Redesigning a nanobody surface against a TrmB family regulator from Halorubrum

The target is a TrmB family transcriptional regulator from unclassified Halorubrum, and the sequence shown may be one domain of it. The binder is a nanobody, a single antibody domain that reaches its target mainly through three loops, CDR1 to CDR3. The chemical problem is a mixed surface: a largely greasy helical patch, with a few charged residues at its margins. A binder has to cover the first without leaving its own polar groups stranded, and to answer the charges of the second.

Every effect on binding described here comes from a structure prediction model, not from a laboratory test, and the structures are computed too. Whether any of these designs really binds is unknown. Residues are numbered sequentially along each chain, not by an antibody scheme.

Target: MHAQNGVSERPPKREAPLTPLPEQLDSHAAKLLYLYLDAVGPATAEELSAALRIRKISLYPLLRHLASRDIVSRDGQTYRV
Starting nanobody: DVQLQESGGGLVQAGGSLRLSCAASGSIDSIQVMGWWRQAPGKEREFVARIFNSGRTDLADSVKGRFTISIDSAENTLALQMNRLKPEDTAVYYCFAFDGGVYWGQGTQVTVSS

Structure prediction before any mutation:
Amino acid sequence: MHAQNGVSERPPKREAPLTPLPEQLDSHAAKLLYLYLDAVGPATAEELSAALRIRKISLYPLLRHLASRDIVSRDGQTYRV
Amino acid sequence: DVQLQESGGGLVQAGGSLRLSCAASGSIDSIQVMGWWRQAPGKEREFVARIFNSGRTDLADSVKGRFTISIDSAENTLALQMNRLKPEDTAVYYCFAFDGGVYWGQGTQVTVSS
Repeated sequence: MHAQNGVSERPPKREAPLTPLPEQLDSHAAKLLYLYLDAVGPATAEELSAALRIRKISLYPLLRHLASRDIVSRDGQTYRV
Repeated sequence: DVQLQESGGGLVQAGGSLRLSCAASGSIDSIQVMGWWRQAPGKEREFVARIFNSGRTDLADSVKGRFTISIDSAENTLALQMNRLKPEDTAVYYCFAFDGGVYWGQGTQVTVSS
């Protein structure tokens, strides 16, 4: 599934900011987490928990899952795509 | 849904300044995080700056000390003040917002001539 810009009812003329969603993203939470990191940039688990409204106990298994699939990487205390 | 529209791009001489604006359709004060990315032709997009609803800002190392990101609550706009511009800053600049989802503007061209 391709990530689409939700700002406009029509696609943008340029596709440059859009990154297709990896097909391994199999839940709404995983998709939203990816979109956040893709658009907003690197973030800590605390920042992700607050932004996505996902408790850390649920967030950490998700991050480990995505990291095991090389969708997300960890650099110190931050995660990035 | 948040709709975003950039303005303020153009042609400027190296060493000059530009101010980009991004108008938002909803209340900008309630948006969790906003920011700017840029992309030059044939290159990967590059993070420029972000501002959180707490007021915290982060800027890319390549623009620190030259660019400033801010929110103008009265005008309901996000701004990017770009000073001491270099030819390497030439790109299409995209405004983004995250508020339960990701939203992008259509982009505005900035061209810095040497």

On the target, Leu32, Leu35, Tyr36, Ala39, Val40, Ala51 and Leu52 form the apolar patch, while Glu47 and Arg53 bring charge. In the starting design, the binder's Phe98 (CDR3) lies over much of this patch, Phe96 (CDR3) covers Ala39 and Val40, and Val102 (CDR3) covers Leu35 and Ala39. Binder Arg56 (CDR2) forms a salt bridge with Glu47, and binder Gln32 (CDR1) hydrogen-bonds to the backbone of Ala51.

1. The first mutant carries Q32F in CDR1 and G100M in CDR3. Under this double variant, interaction with the target is predicted to be favoured, and it becomes the best design so far. Gln32 gives up its hydrogen bond to the Ala51 backbone; Phe32 instead packs against the target's Tyr36, Ala50 and Ala51. Met100 reaches Leu32, Leu52 and Arg53, where Gly100 had almost no contact. The likely reason is that two apolar side chains suit a greasy surface, though the shares of the two substitutions cannot be separated. The pose also shifts, and binder Asp99 gains a salt bridge with Arg53.

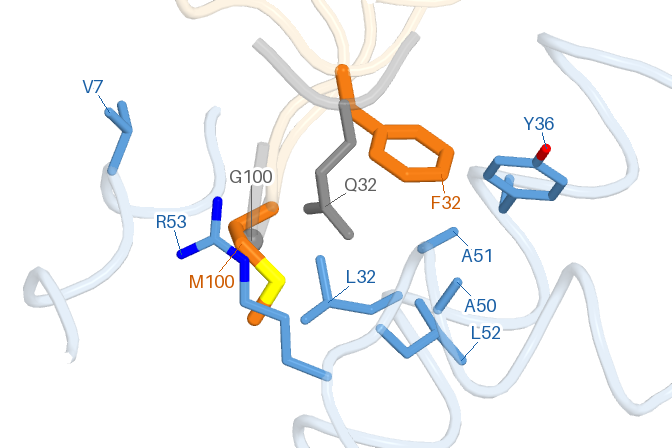
Q32F and G100M in close-up, old side chains gray, new ones orange, and target residues, including Tyr36, Ala51, Leu52 and Arg53, blue. These views use one predicted model apiece and draw its polar contacts as dashes; the text goes by what most predictions agree on, which may be fewer bonds.

2. The second mutant combines R56Y in CDR2 with F98M in CDR3. Following these substitutions, the target is predicted to be bound far worse than by the best design so far. Arg56 had paired with Glu47, and Phe98 had covered Tyr36, Val40, Ala51 and Leu52. The model offers no trustworthy arrangement for the mutant, so its new contacts cannot be read. Tyrosine cannot replace arginine's positive charge, and methionine is not aromatic; either loss may matter.

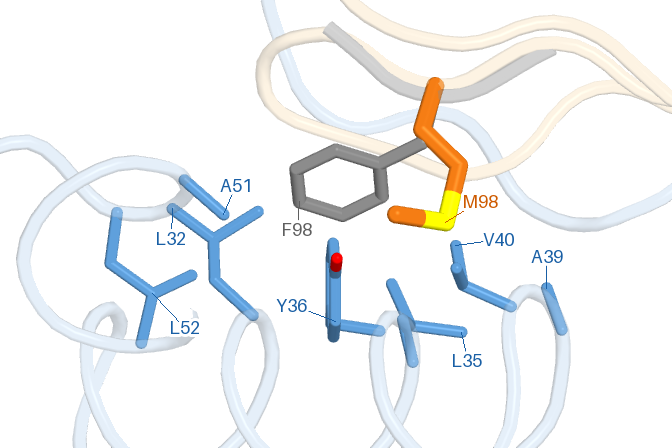
F98M laid onto the earlier design's pose, with target residues Leu32, Leu35, Tyr36, Ala39, Val40, Ala51 and Leu52.

3. The third mutant pairs R56K in CDR2 with F96R in CDR3. R56K and F96R against the target: strongly unfavorable, by prediction. Lys56 keeps the positive charge that faced Glu47, whereas Arg96 puts a charge where Phe96 had rested on Val40. That second change looks the more disruptive, but this is an inference, since the pair is tested together and no reliable pose results.

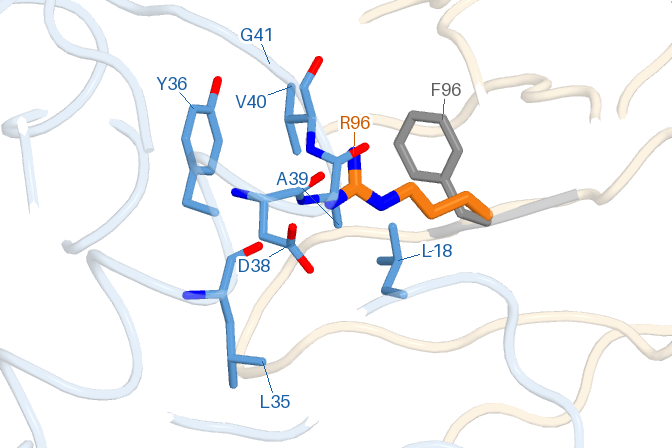
F96R laid onto the earlier design's pose, with target residues including Leu35, Asp38, Ala39 and Val40.

4. The fourth mutant carries a single substitution, F98W, in CDR3. What F98W produces, where the target is concerned, is predicted to be tighter binding, and it becomes the best design so far. Trp98 still covers Tyr36, Val40 and Leu52, adds Leu32 and Leu35, and hydrogen-bonds to the backbone of Ala51. Tryptophan plausibly suits this spot because it joins a larger aromatic surface to a polar group. In the shifted pose, binder Arg50 also forms a salt bridge with Glu47, and Phe32 now touches that residue.

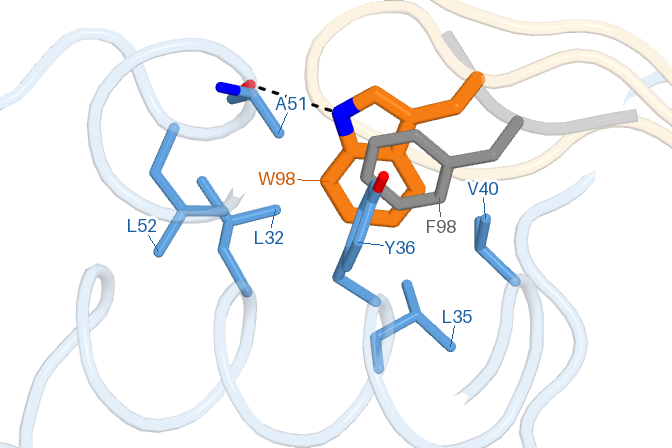
F98W in close-up, with target residues Leu32, Leu35, Tyr36, Val40, Ala51 and Leu52.

5. The fifth mutant tests F96R in CDR3 on its own. Under the F96R variant, interaction with the target is predicted to be strongly disfavoured. Phe96 had packed against Val40, and the model finds no dependable placement for the mutant. A positive charge is probably a poor partner for this apolar neighbour. With no second substitution present, the predicted loss belongs to F96R.

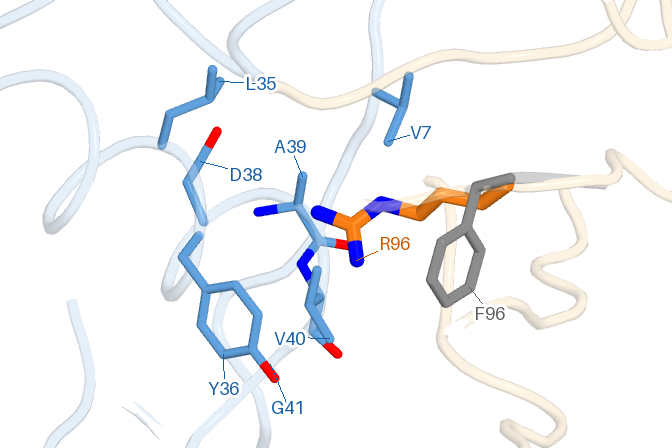
F96R laid onto the earlier design's pose, with target residues including Tyr36, Asp38, Ala39 and Val40.

6. The sixth mutant carries V102E, near the end of CDR3. Following V102E, the target is predicted to be bound far worse than by the best design so far. Val102 had covered Leu35 and Ala39; Glu102 keeps only Ala39. Binder Trp37, a framework residue, also loses its packing on Ala39 and its hydrogen bond to that residue's backbone. A negative charge probably sits badly against this greasy helix, and new contacts from Phe96 and Met100 do not make up for it.

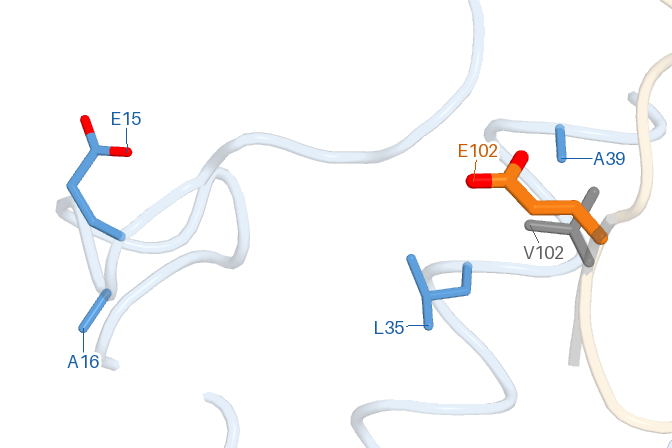
V102E in close-up, with target residues Glu15, Ala16, Leu35 and Ala39.

7. The seventh mutant joins V33M in CDR1 to W98D in CDR3. V33M and W98D against the target: strongly unfavorable, by prediction. Val33 had rested on Val40, and Trp98 had spanned the apolar patch and bonded to the Ala51 backbone. No credible pose emerges. Aspartate is small and charged, so it probably cannot replace the aromatic surface, but the effect of V33M remains unresolved.

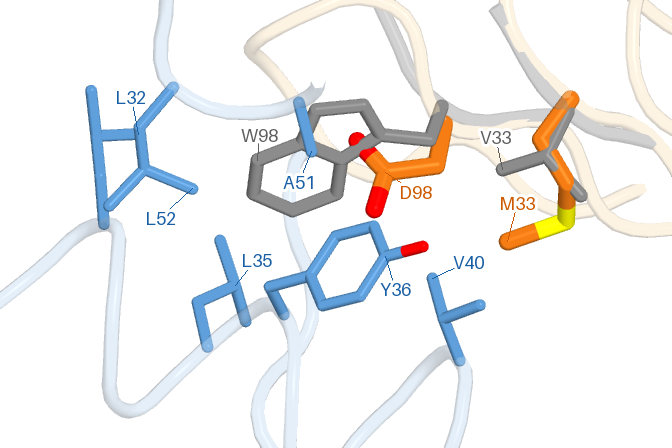
V33M and W98D laid onto the earlier design's pose, with target residues Leu32, Leu35, Tyr36, Val40, Ala51 and Leu52.

8. The eighth mutant carries W98F and G101K, both in CDR3. What this pair produces, where the target is concerned, is predicted to be weaker binding, a plain loss rather than a large one. Phe98 still covers Leu32, Tyr36, Val40, Ala51 and Leu52, but loses Leu35 and the hydrogen bond to the Ala51 backbone. Lys101 finds no lasting contact. The result agrees with the gain from F98W alone; what G101K adds is unknown.

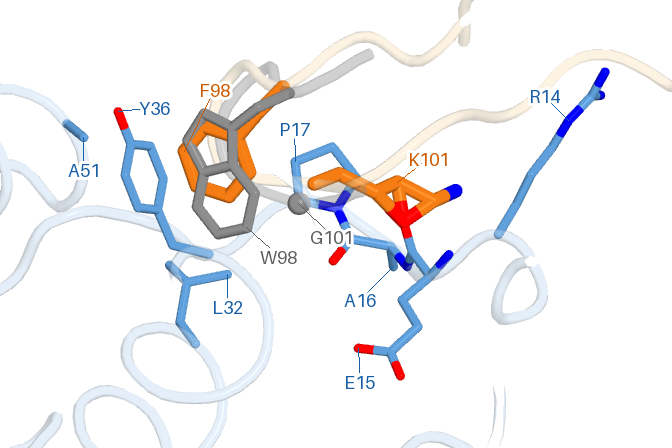
W98F and G101K in close-up, with target residues including Glu15, Pro17, Leu32, Tyr36 and Ala51.

9. The ninth mutant combines F32S in CDR1 with V102L in CDR3. Under this variant, interaction with the target is predicted to be strongly disfavoured. Phe32 had packed on Tyr36, Glu47, Ala50 and Ala51; Ser32 only grazes Ala51. Leu102 keeps Ala39 but not Leu35. Serine is probably too small and polar to fill the space, though V102L may share the blame. A new salt bridge from binder Asp29 to Arg53 does not rescue the mutant, which also loses the one between Arg50 and Glu47.

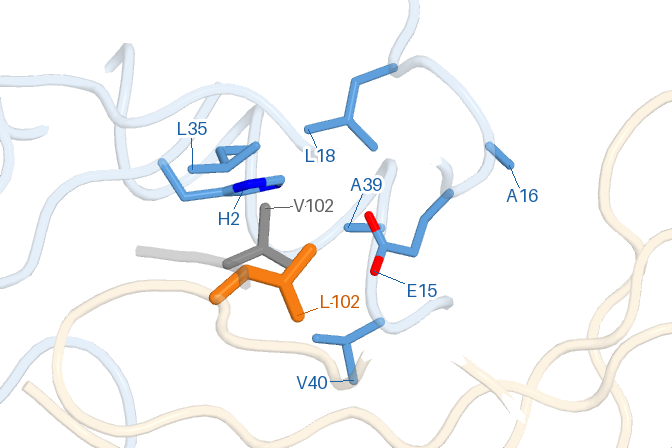
V102L in close-up, with target residues including Leu18, Leu35, Ala39 and Val40.

10. The tenth mutant pairs R56K in CDR2 with W98L in CDR3. Following these substitutions, the target is predicted to be bound far worse than by the best design so far. Lysine preserves the charge opposite Glu47, while leucine is apolar but lacks tryptophan's aromatic breadth and its polar group. The change at 98 is the likelier cause, yet the pair is not separated and the model gives no firm pose.

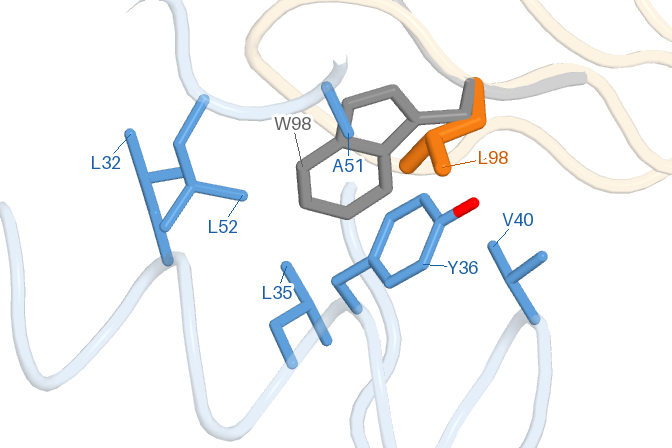
W98L laid onto the earlier design's pose, with target residues Leu32, Leu35, Tyr36, Val40, Ala51 and Leu52.

11. The eleventh mutant carries F96I and G101Y, both in CDR3. F96I and G101Y against the target: strongly unfavorable, by prediction. Phe96 had packed on Val40, and Gly101 had only brushed Leu32 and Leu35. Ile96 is still apolar but smaller than phenylalanine, while Tyr101 adds bulk where there was no side chain. Either could disturb the loop; without a usable pose, the contacts do not decide between them.

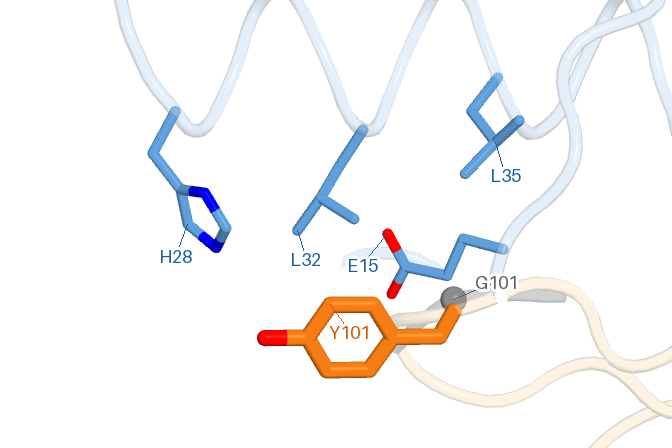
G101Y laid onto the earlier design's pose, with target residues Glu15, His28, Leu32 and Leu35.

12. The twelfth mutant joins F52N in CDR2 to F96V in CDR3. What this pair produces, where the target is concerned, is predicted to be much weaker binding. Phe52 had packed against Glu47 and Phe96 against Val40. Both replacements are smaller, and asparagine is also polar, so lost apolar contact is a reasonable inference. The modelled pose is too uncertain to say which substitution matters more.

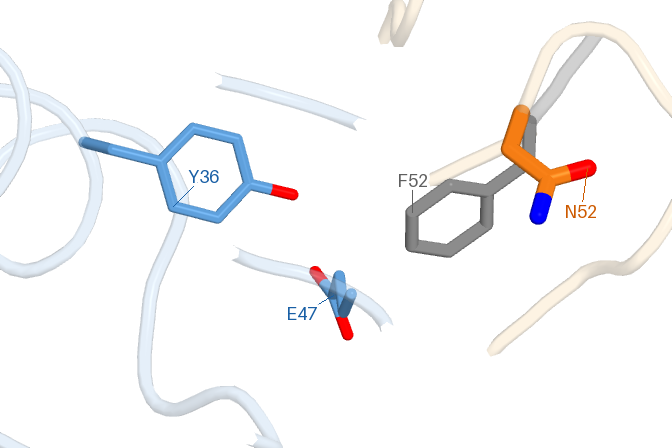
F52N laid onto the earlier design's pose, with target residues Tyr36 and Glu47.

13. The thirteenth mutant carries F96L and D99S, both in CDR3. Under this variant, interaction with the target is predicted to be favoured, and it becomes the best design so far. Leu96 packs on Ala39 where Phe96 had packed on Val40, and Trp37 moves onto Val40. Yet Ser99 gives up the salt bridge with Arg53, and the hydrogen bonds from Trp37 and Arg50 to the target's backbone disappear. The contacts therefore do not explain the gain, and neither substitution can claim it alone.

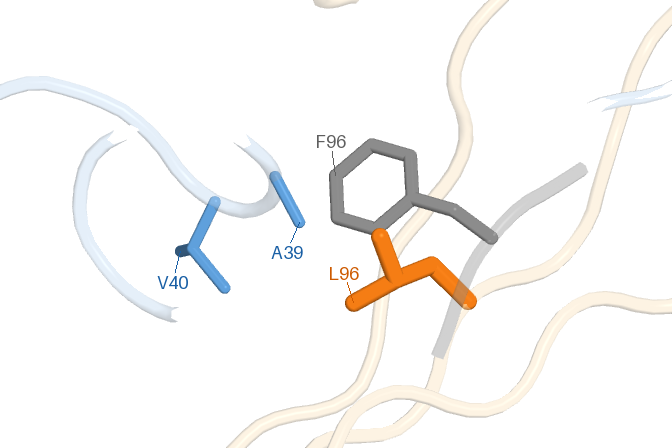
F96L in close-up, with target residues Ala39 and Val40.

14. The fourteenth mutant combines S30R in CDR1 with L96I in CDR3. Following these substitutions, the target is predicted to be bound far worse than by the best design so far. Arg30 packs on Arg53 and hydrogen-bonds to it through its own backbone, but this sets two positive charges close together, which is probably unfavorable. Ile96 still packs on Ala39, while Trp37 leaves Val40. The two effects are not separated here.

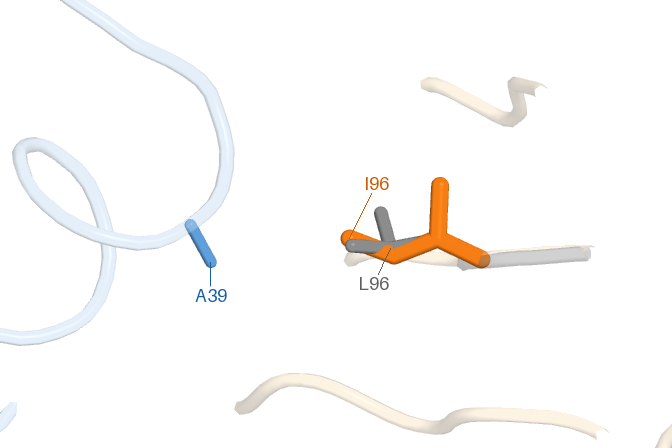
L96I in close-up, the old binder laid onto the new pose, with target residue Ala39.

15. The fifteenth mutant pairs L96Y with W98D, both in CDR3. L96Y and W98D against the target: strongly unfavorable, by prediction. Leu96 had packed on Ala39, and Trp98 on Leu32, Leu35, Tyr36 and Val40. Asp98 again offers a charge to an apolar surface, a plausible cause, but Tyr96 also changes size and polarity, and no convincing pose is found.

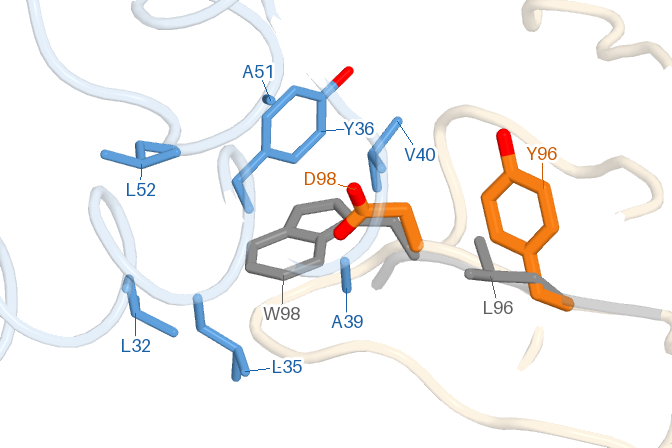
L96Y and W98D laid onto the earlier design's pose, with target residues Leu32, Leu35, Tyr36, Ala39, Val40, Ala51 and Leu52.

16. The sixteenth mutant tests L96I in CDR3 alone. What L96I produces, where the target is concerned, is predicted to be much weaker binding. Leu96 had packed on Ala39; Ile96 makes only marginal contact with Ala39 and Val40. Leucine and isoleucine match in size and polarity, so side-chain shape is the likely difference. Trp37 and Arg50 regain contacts with the target, so the contact pattern explains the size of the loss only in part.

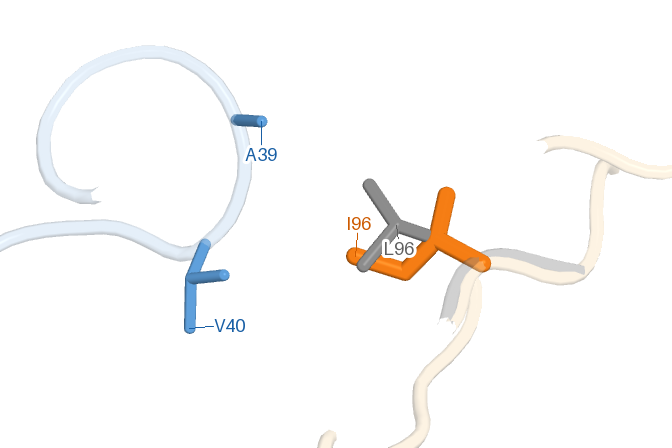
L96I in close-up, the old binder laid onto the new pose, with target residues Ala39 and Val40.

The overall best is the thirteenth mutant, predicted to bind far better than the starting design. It carries Q32F, F96L, F98W, D99S and G100M.

Final nanobody: DVQLQESGGGLVQAGGSLRLSCAASGSIDSIFVMGWWRQAPGKEREFVARIFNSGRTDLADSVKGRFTISIDSAENTLALQMNRLKPEDTAVYYCLAWSMGVYWGQGTQVTVSS

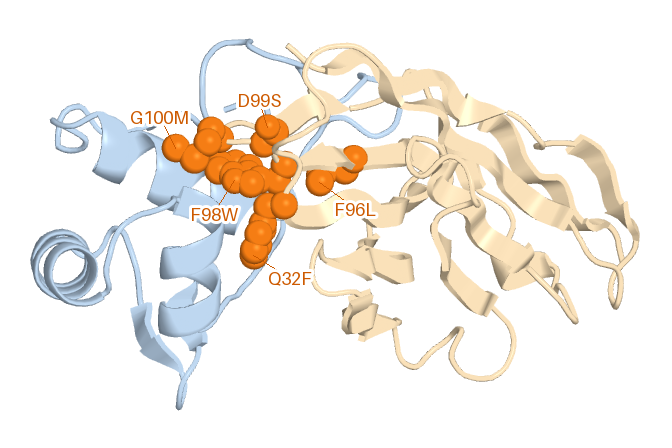
The whole final complex, target pale blue and binder pale orange, with the side chains that differ from the start as orange spheres.

What this target wants from a binder, as far as the predictions favor anything, is an apolar CDR3 backed by aromatic and charged support. Position 98 carries the centre: tryptophan is favored over phenylalanine, and every mutant with methionine, leucine or aspartate there does far worse, though always beside a second substitution. Position 96 is exacting. Leucine is the favored residue, but it arrives together with D99S; arginine and isoleucine each fail alone in the model, so being apolar is not enough. At 102, valine is best kept and glutamate avoided; leucine is tested only alongside F32S.

At 32, a phenylalanine against Tyr36, Ala50 and Ala51 looks useful, as does methionine at 100, but the two enter together. Arg56 faces Glu47 with the opposite charge and Phe52 packs beside it; keeping both is prudent, although neither is tested alone. The salt bridge from Asp99 to Arg53 appears dispensable in the final setting. The clearest things to avoid are charges set against the Leu35, Ala39 and Val40 surface.